# Shaping a minibinder for a Listeria DUF3958 protein

The target, a DUF3958 family protein from Listeria fleischmannii: MVTWQELHEEEREWVAKVENNEFVQWKIEEIKEEYADHFGRSLRFIQRLEEQFHGHHHPHIYHQAMEEMIHHSRDMVYDLEYMQENLKRENVRFRQELDDISHHKRIVSYQEERGSRL

The starting binder, 71 residues in three helices: MLERARRVAEAEKRLYRRILESLEELRAAGEGVDEEDREILRRLVRGDPSVDASAEGMVRAVERLMRLRGR

Structure prediction before any mutation:
Amino acid sequence: MVTWQELHEEEREWVAKVENNEFVQWKIEEIKEEYADHFGRSLRFIQRLEEQFHGHHHPHIYHQAMEEMIHHSRDMVYDLEYMQENLKRENVRFRQELDDISHHKRIVSYQEERGSRL
Amino acid sequence: MLERARRVAEAEKRLYRRILESLEELRAAGEGVDEEDREILRRLVRGDPSVDASAEGMVRAVERLMRLRGR
Repeated sequence: MVTWQELHEEEREWVAKVENNEFVQWKIEEIKEEYADHFGRSLRFIQRLEEQFHGHHHPHIYHQAMEEMIHHSRDMVYDLEYMQENLKRENVRFRQELDDISHHKRIVSYQEERGSRL
Repeated sequence: MLERARRVAEAEKRLYRRILESLEELRAAGEGVDEEDREILRRLVRGDPSVDASAEGMVRAVERLMRLRGR
């Protein structure tokens, strides 16, 4: 038999899971922004150097570096977005568990109230 | 994801090293190469955390993220 107090303790554990899940999602968004800024600055820097020295030296080195950097950046963003999607699905599951526990607490509370009114 | 972040950081350092070597050759050939640009590249090659959003800084951010998710 599950008591109201046991359900309450379980509910608190799920609330903590939801809060951690949402905090991690927020951190992922922050990291995506920081990486995009880094990538943008790096590409502009390399492109400026390429234009400054075009025709004087191996221009393919700068083009290759920019292409590789674009591919690496896309891979990192994809991984972060994949984790974020998993966390969003996890959030839905956690909130469903909270709803179930909240409903169960109401049932147990009602049963205790009915027993007392006799 | 941490392994990809590490591979990306190392690949970025190699790219910056090739660019720095190109600038050194241009400088030796008498081209006007900005000293500040060379210094930026040296820091990027080392992964210096004093450079905003350095490749090493991004690896550490991902490490912290993975620890948070493990809770």

The site is largely helical, with hydrophobic target residues such as F45, F53, M76 and L80 among histidines and acids. Every structure and outcome here is computed, not measured. Each step edits the incumbent, the best binder so far.

## Step 1

Would Y16Q/E31K/D37E be predicted to mature affinity?

Result: No, it erodes sharply. In the incumbent, Y16 hydrogen-bonds to target S42, loop residue E31 rests against target H56, and D37 forms a salt bridge with target R48. The variant cannot be placed reliably, so the cause stays open.

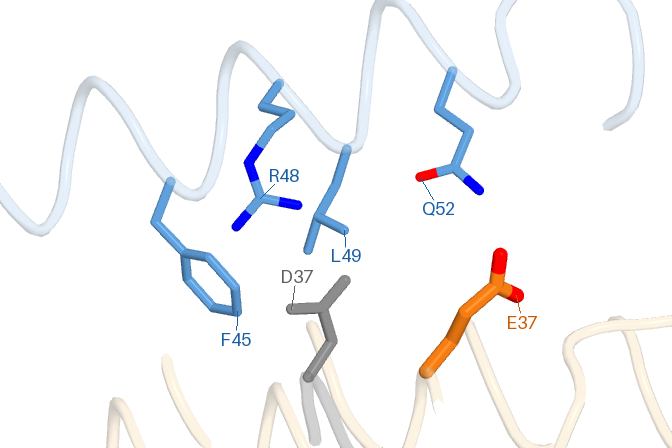
D37E laid onto the earlier pose near F45, R48, L49 and Q52, with the old side chain gray, the new orange and target residues blue. These views use one predicted model apiece and draw its polar contacts as dashes; a bond that most other predictions lack is treated as absent in the text.

## Step 2

True or false: E12D/E25Y/M58Y is expected to outbind the incumbent.

Result: True, and it becomes the incumbent. On helix 3, Y58 keeps methionine's contacts with target I31 and Y35 and adds M76 and L80, plausibly filling that hydrophobic patch better. Y25 reaches target H58, while D12 trades hydrogen bonds with target Y35 and H38 for one with H72. No edit can take sole credit.

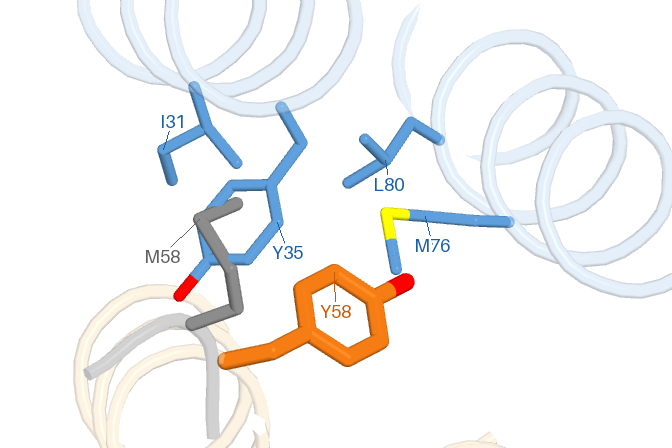
M58Y beside target I31, Y35, M76 and L80.

## Step 3

Judge L15D/D37S/D52S: does predicted binding drop?

Result: Yes, steeply, and no dependable pose emerges. Aspartate replaces a helix 1 leucine lying against target A65, E68 and M69, probably a poor place for negative charge. S37 also gives up the charge that paired with target R48.

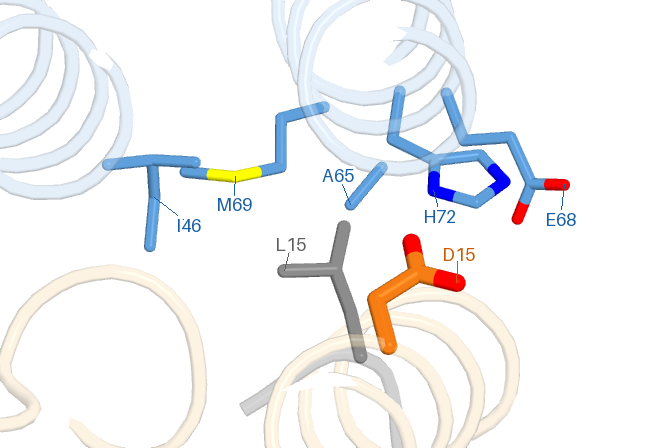
L15D near target A65, E68 and M69.

## Step 4

Is A53N/S54M a gain or a loss for modelled binding?

Result: Seemingly a loss. M54, on helix 3, spreads over target Y35, H38, F39 and M69, but loop residue N53 loses alanine's packing against target E34, Y35 and H38. The extra bulk may shift the fit, since binder Y16 also loses a hydrogen bond.

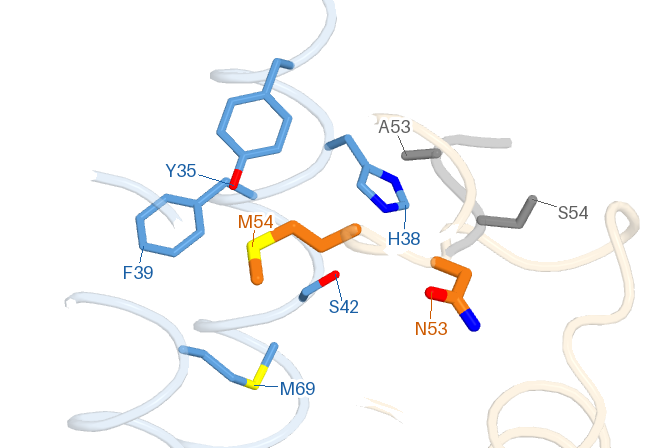
S54M and A53N near target Y35, H38 and F39, with the old binder laid onto the new pose.

## Step 5

Any predicted binding benefit from E31V/Y58L/L68I?

Result: None; it is a liability. V31 exchanges a hydrogen bond to target H56 for contact with F53. On helix 3, L58 lets go of target I31 and L80, and I68 of V24. Thinner hydrophobic packing may contribute.

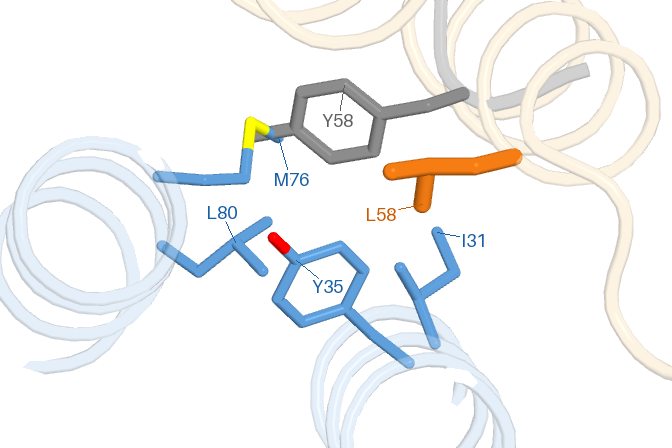
Y58L beside target I31, Y35, M76 and L80.

## Step 6

For predicted binding, is D12E/A53T/G57F an improvement or a regression?

Result: An improvement, and the new incumbent. Where glycine offered no side chain, F57 lays a ring against target E34, Y35 and H38. The restored E12 and new T53 only graze the target, making F57 the likeliest contributor, though binder R4 also gains a salt bridge to target D75.

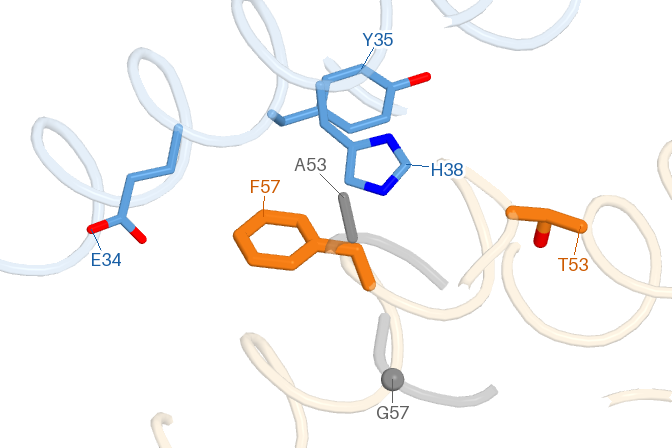
A53T and G57F near target E34, Y35 and H38, with the old binder laid onto the new pose.

## Step 7

Would R4T/G32A count as affinity-maturing in the predictions?

Result: No, affinity stays flat and the incumbent remains. T4 surrenders arginine's salt bridges to target D75 and D79, perhaps cheaply because water competes for exposed charges. In the loop, A32 keeps the backbone hydrogen bond to target Q52.

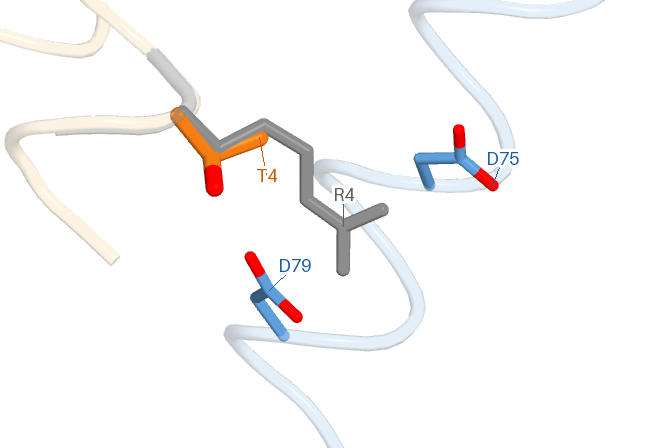
R4T beside target D75 and D79.

## Step 8

True or false: M1V/E12R/F57Q should outperform the incumbent in computed binding.

Result: False, it falls far short. Q57 holds none of the ring's contacts, V1 loses target D79 and L80, and R12 brushes several target residues without settling. This fits a useful ring at 57, without isolating it.

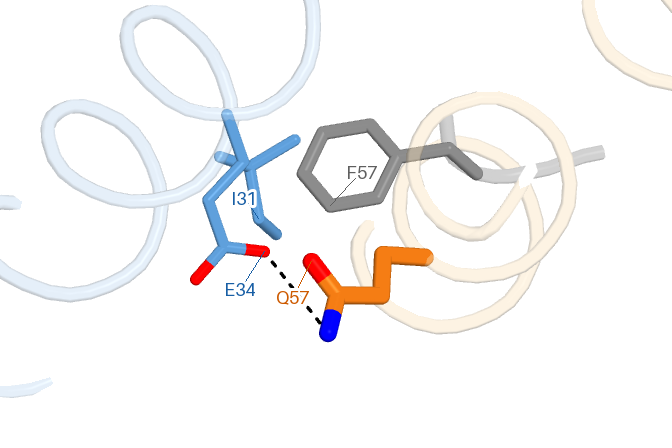
F57Q near target I31 and E34, with the old binder laid onto the new pose.

## Step 9

Judge A11V/L41K/F57Y: does modelled binding fall?

Result: Yes, heavily. Y57 keeps the ring's contacts and adds a hydrogen bond to target E34, while V11 remains marginal. Suspicion falls on helix 2, where charged K41 abandons leucine's hydrophobic contact with target F45.

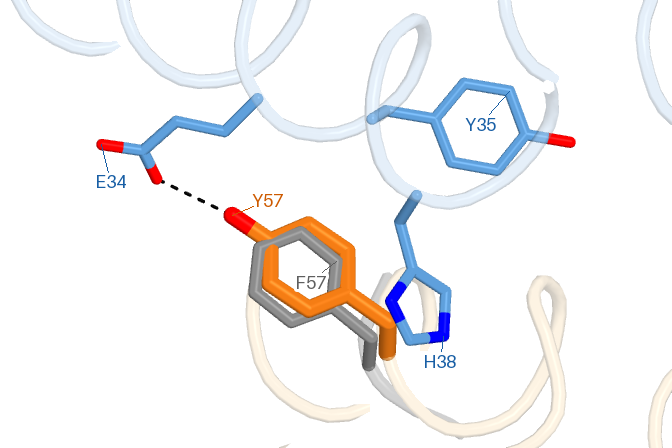
F57Y beside target E34, Y35 and H38.

## Step 10

Does M1L/E31V/R46A look like a gain or a loss for predicted binding?

Result: Seemingly a wash, so the incumbent stays. L1 loses target L80 and M83, V31 again swaps its hydrogen bond for contact with target F53, and binder position 46 has no lasting contact either way. All three seem tolerated, unless their effects cancel.

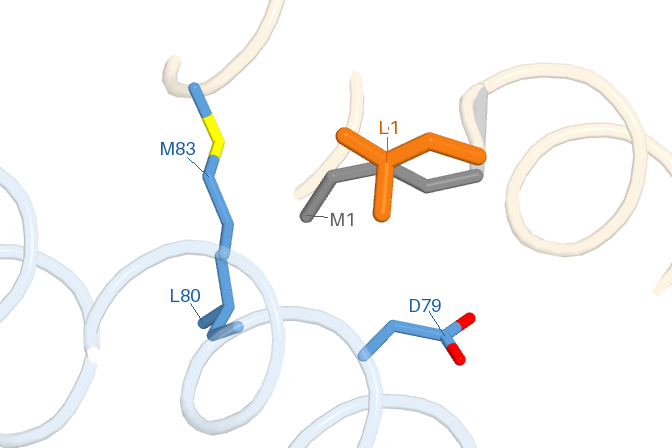
M1L near target D79, L80 and M83.

## Step 11

Any computed binding benefit from M1L/L15I/S22L?

Result: No, it does harm. On helix 1, L22 trades serine's hydrogen bond to target Y62 for packing against H58, I61 and Y62, and I15 adds target M69. Yet binder I19 and L26 each lose a contact, suggesting the changed shapes unsettle the helix's fit. M1L was tolerated earlier.

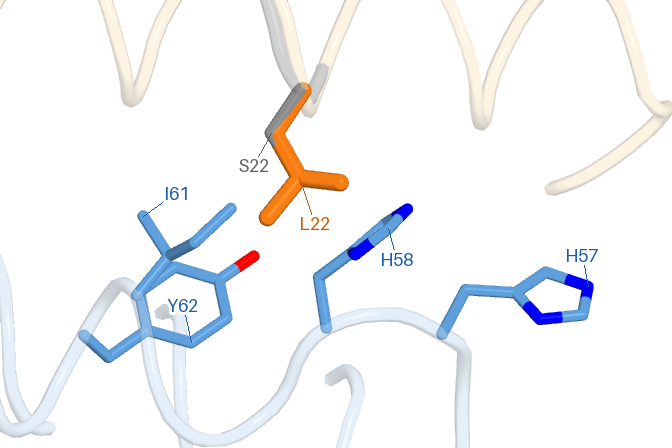
S22L among target H57, H58, I61 and Y62.

## Step 12

Is A5F/L41W an improvement or a regression in expected binding?

Result: A large regression. F5 reaches target M76, D79, L80 and M83, and W41 adds target I46 to F45. But binder Y16 and I19 both lose that same I46, and M1 loses target L80. The big rings may be displacing their neighbours.

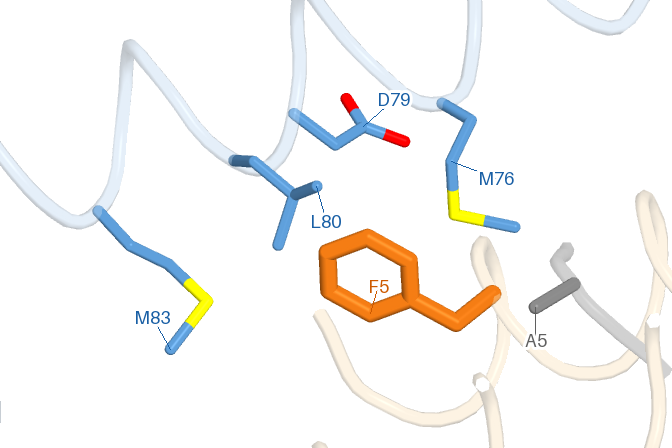
A5F against target M76, D79, L80 and M83.

## Step 13

Would G32Q/D52E be expected to mature affinity?

Result: Yes, and it takes over as incumbent. Both loop positions keep their backbone hydrogen bonds, Q32 to target Q52 and E52 to target H38, while some packing elsewhere disappears. The contacts do not explain the gain.

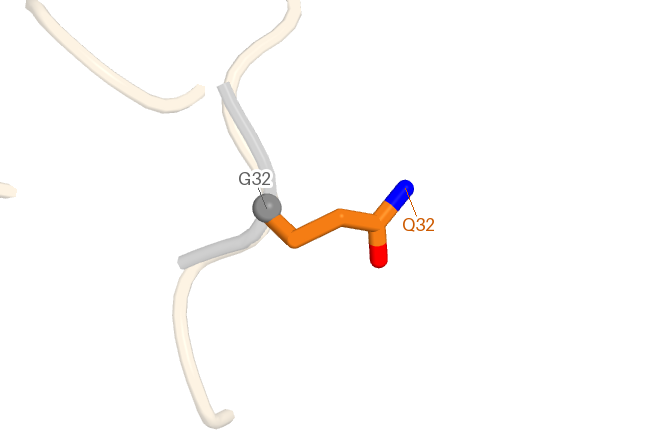
G32Q, with no target residue close enough to be drawn.

## Step 14

True or false: M1N/L15Y/T53H is predicted to bind better than the incumbent.

Result: False, it does much worse. Polar N1 loses methionine's hydrophobic contacts, Y15 adds bulk against target A65 and E68 without new partners, and H53 only skims the surface. Lost packing and crowding are both plausible causes.

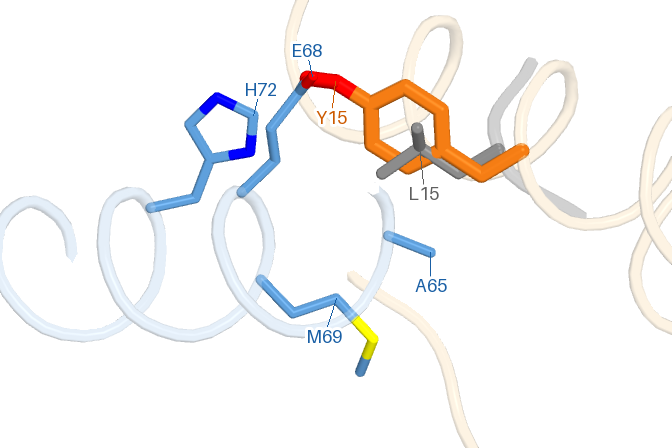
L15Y near target A65, E68, M69 and H72.

## Step 15

Judge M1L/A55I/Y58F: does computed binding drop?

Result: Yes, sharply. F58 keeps tyrosine's packing but loses its hydrogen bond to the target M76 backbone. Nearby, branched I55 presses against target Y35 and M76, which alanine scarcely reached, and L1 again sheds contacts. Crowding or the missing hydroxyl could be responsible.

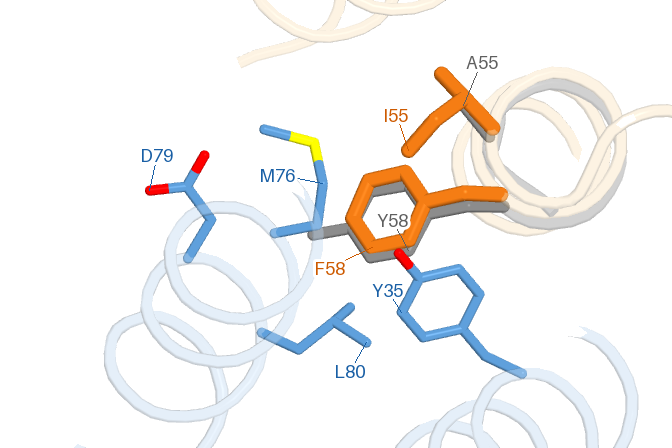
Y58F and A55I near target Y35, M76 and L80.

## Step 16

Would you call E31D/R69A a predicted gain or loss for binding?

Result: Seemingly neither, and the incumbent stands. D31 preserves the hydrogen bond to target H56. At the end of helix 3, A69 forfeits contact with target L87 and a salt bridge to E90, which therefore look dispensable.

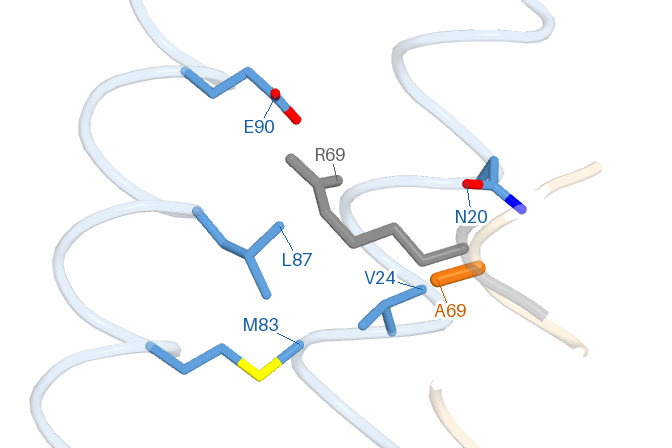
R69A near target N20, V24, L87 and E90.

## Step 17

Any modelled binding benefit from M1I/L26F/A55L?

Result: None; it is a setback. I1 keeps methionine's partners, F26 extends from target F53 to H56, H57 and Y62, and L55 packs against target Y35 and M76. Binder Y16, however, loses target I46. Enlarging position 55 again accompanies a loss, perhaps for lack of room.

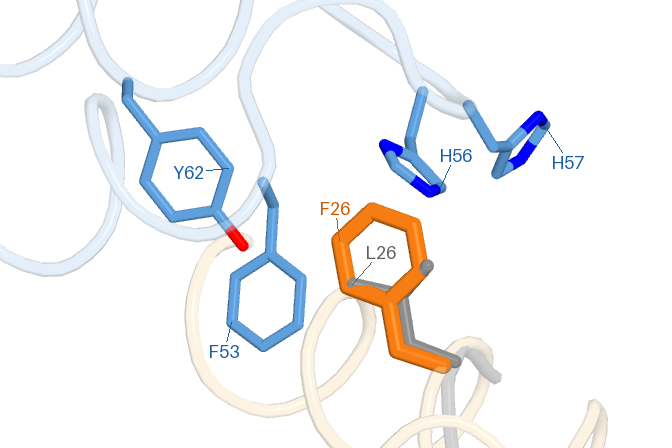
L26F among target F53, H56, H57 and Y62.

## Step 18

In predicted binding, does A5V/L26D/Y58L improve on the incumbent or regress?

Result: Neither; it performs on par and is not kept. V5 stays against target M76, while D26 retains target F53 and hydrogen-bonds to the H57 backbone. L58 loses target L80 and the hydrogen bond to M76. Tyrosine's hydroxyl is thus not always needed, which points toward crowding in step 15, though D26 may compensate here.

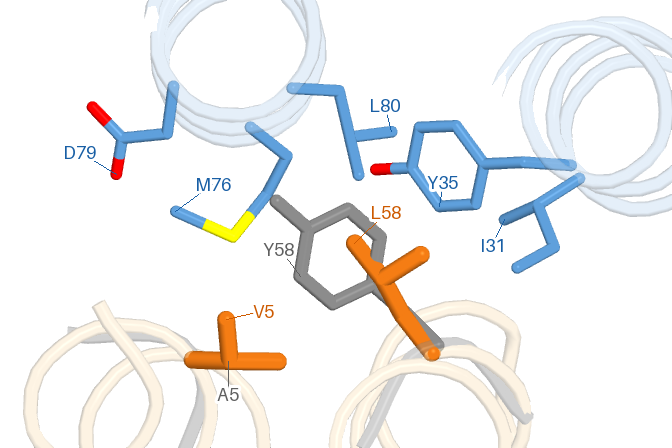
Y58L and A5V near target Y35, M76 and L80.

## What this target wants

The best design comes from step 13, carries E25Y/G32Q/D52E/A53T/G57F/M58Y, and is predicted to bind far better than the start, with a confidently modelled interface.

Its sequence: MLERARRVAEAEKRLYRRILESLEYLRAAGEQVDEEDREILRRLVRGDPSVETSAEFYVRAVERLMRLRGR

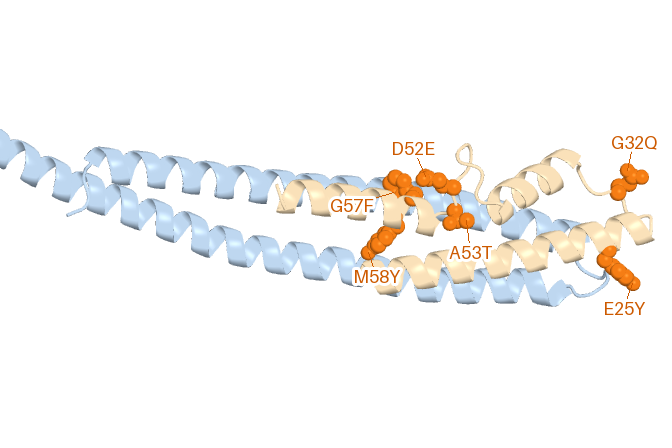
The final complex, with the target pale blue, the binder pale orange and side chains that differ from the start as orange spheres.

Since edits came in groups, these preferences are inferences. On helix 3, the predictions favor an aromatic ring at 57 against target E34 and Y35, and a large hydrophobic residue at 58, preferably tyrosine, against target Y35, M76 and L80. They favor leucine at 15 against target A65 and E68, and at 41 against target F45; every variant replacing either fares worse.

Binder I19, L23, V33 and L65 supply further hydrophobic packing but were never varied. The loops do best with Q32 and E52, for unclear reasons, while the salt bridges from binder R4 and R69 appear optional.

The predictions disfavor charge at 15 or 41, a ring at 5, and added bulk at 22, 54 or 55. Against this target, reaching more residues often accompanies weaker predicted binding, possibly because it disturbs packing that already fits.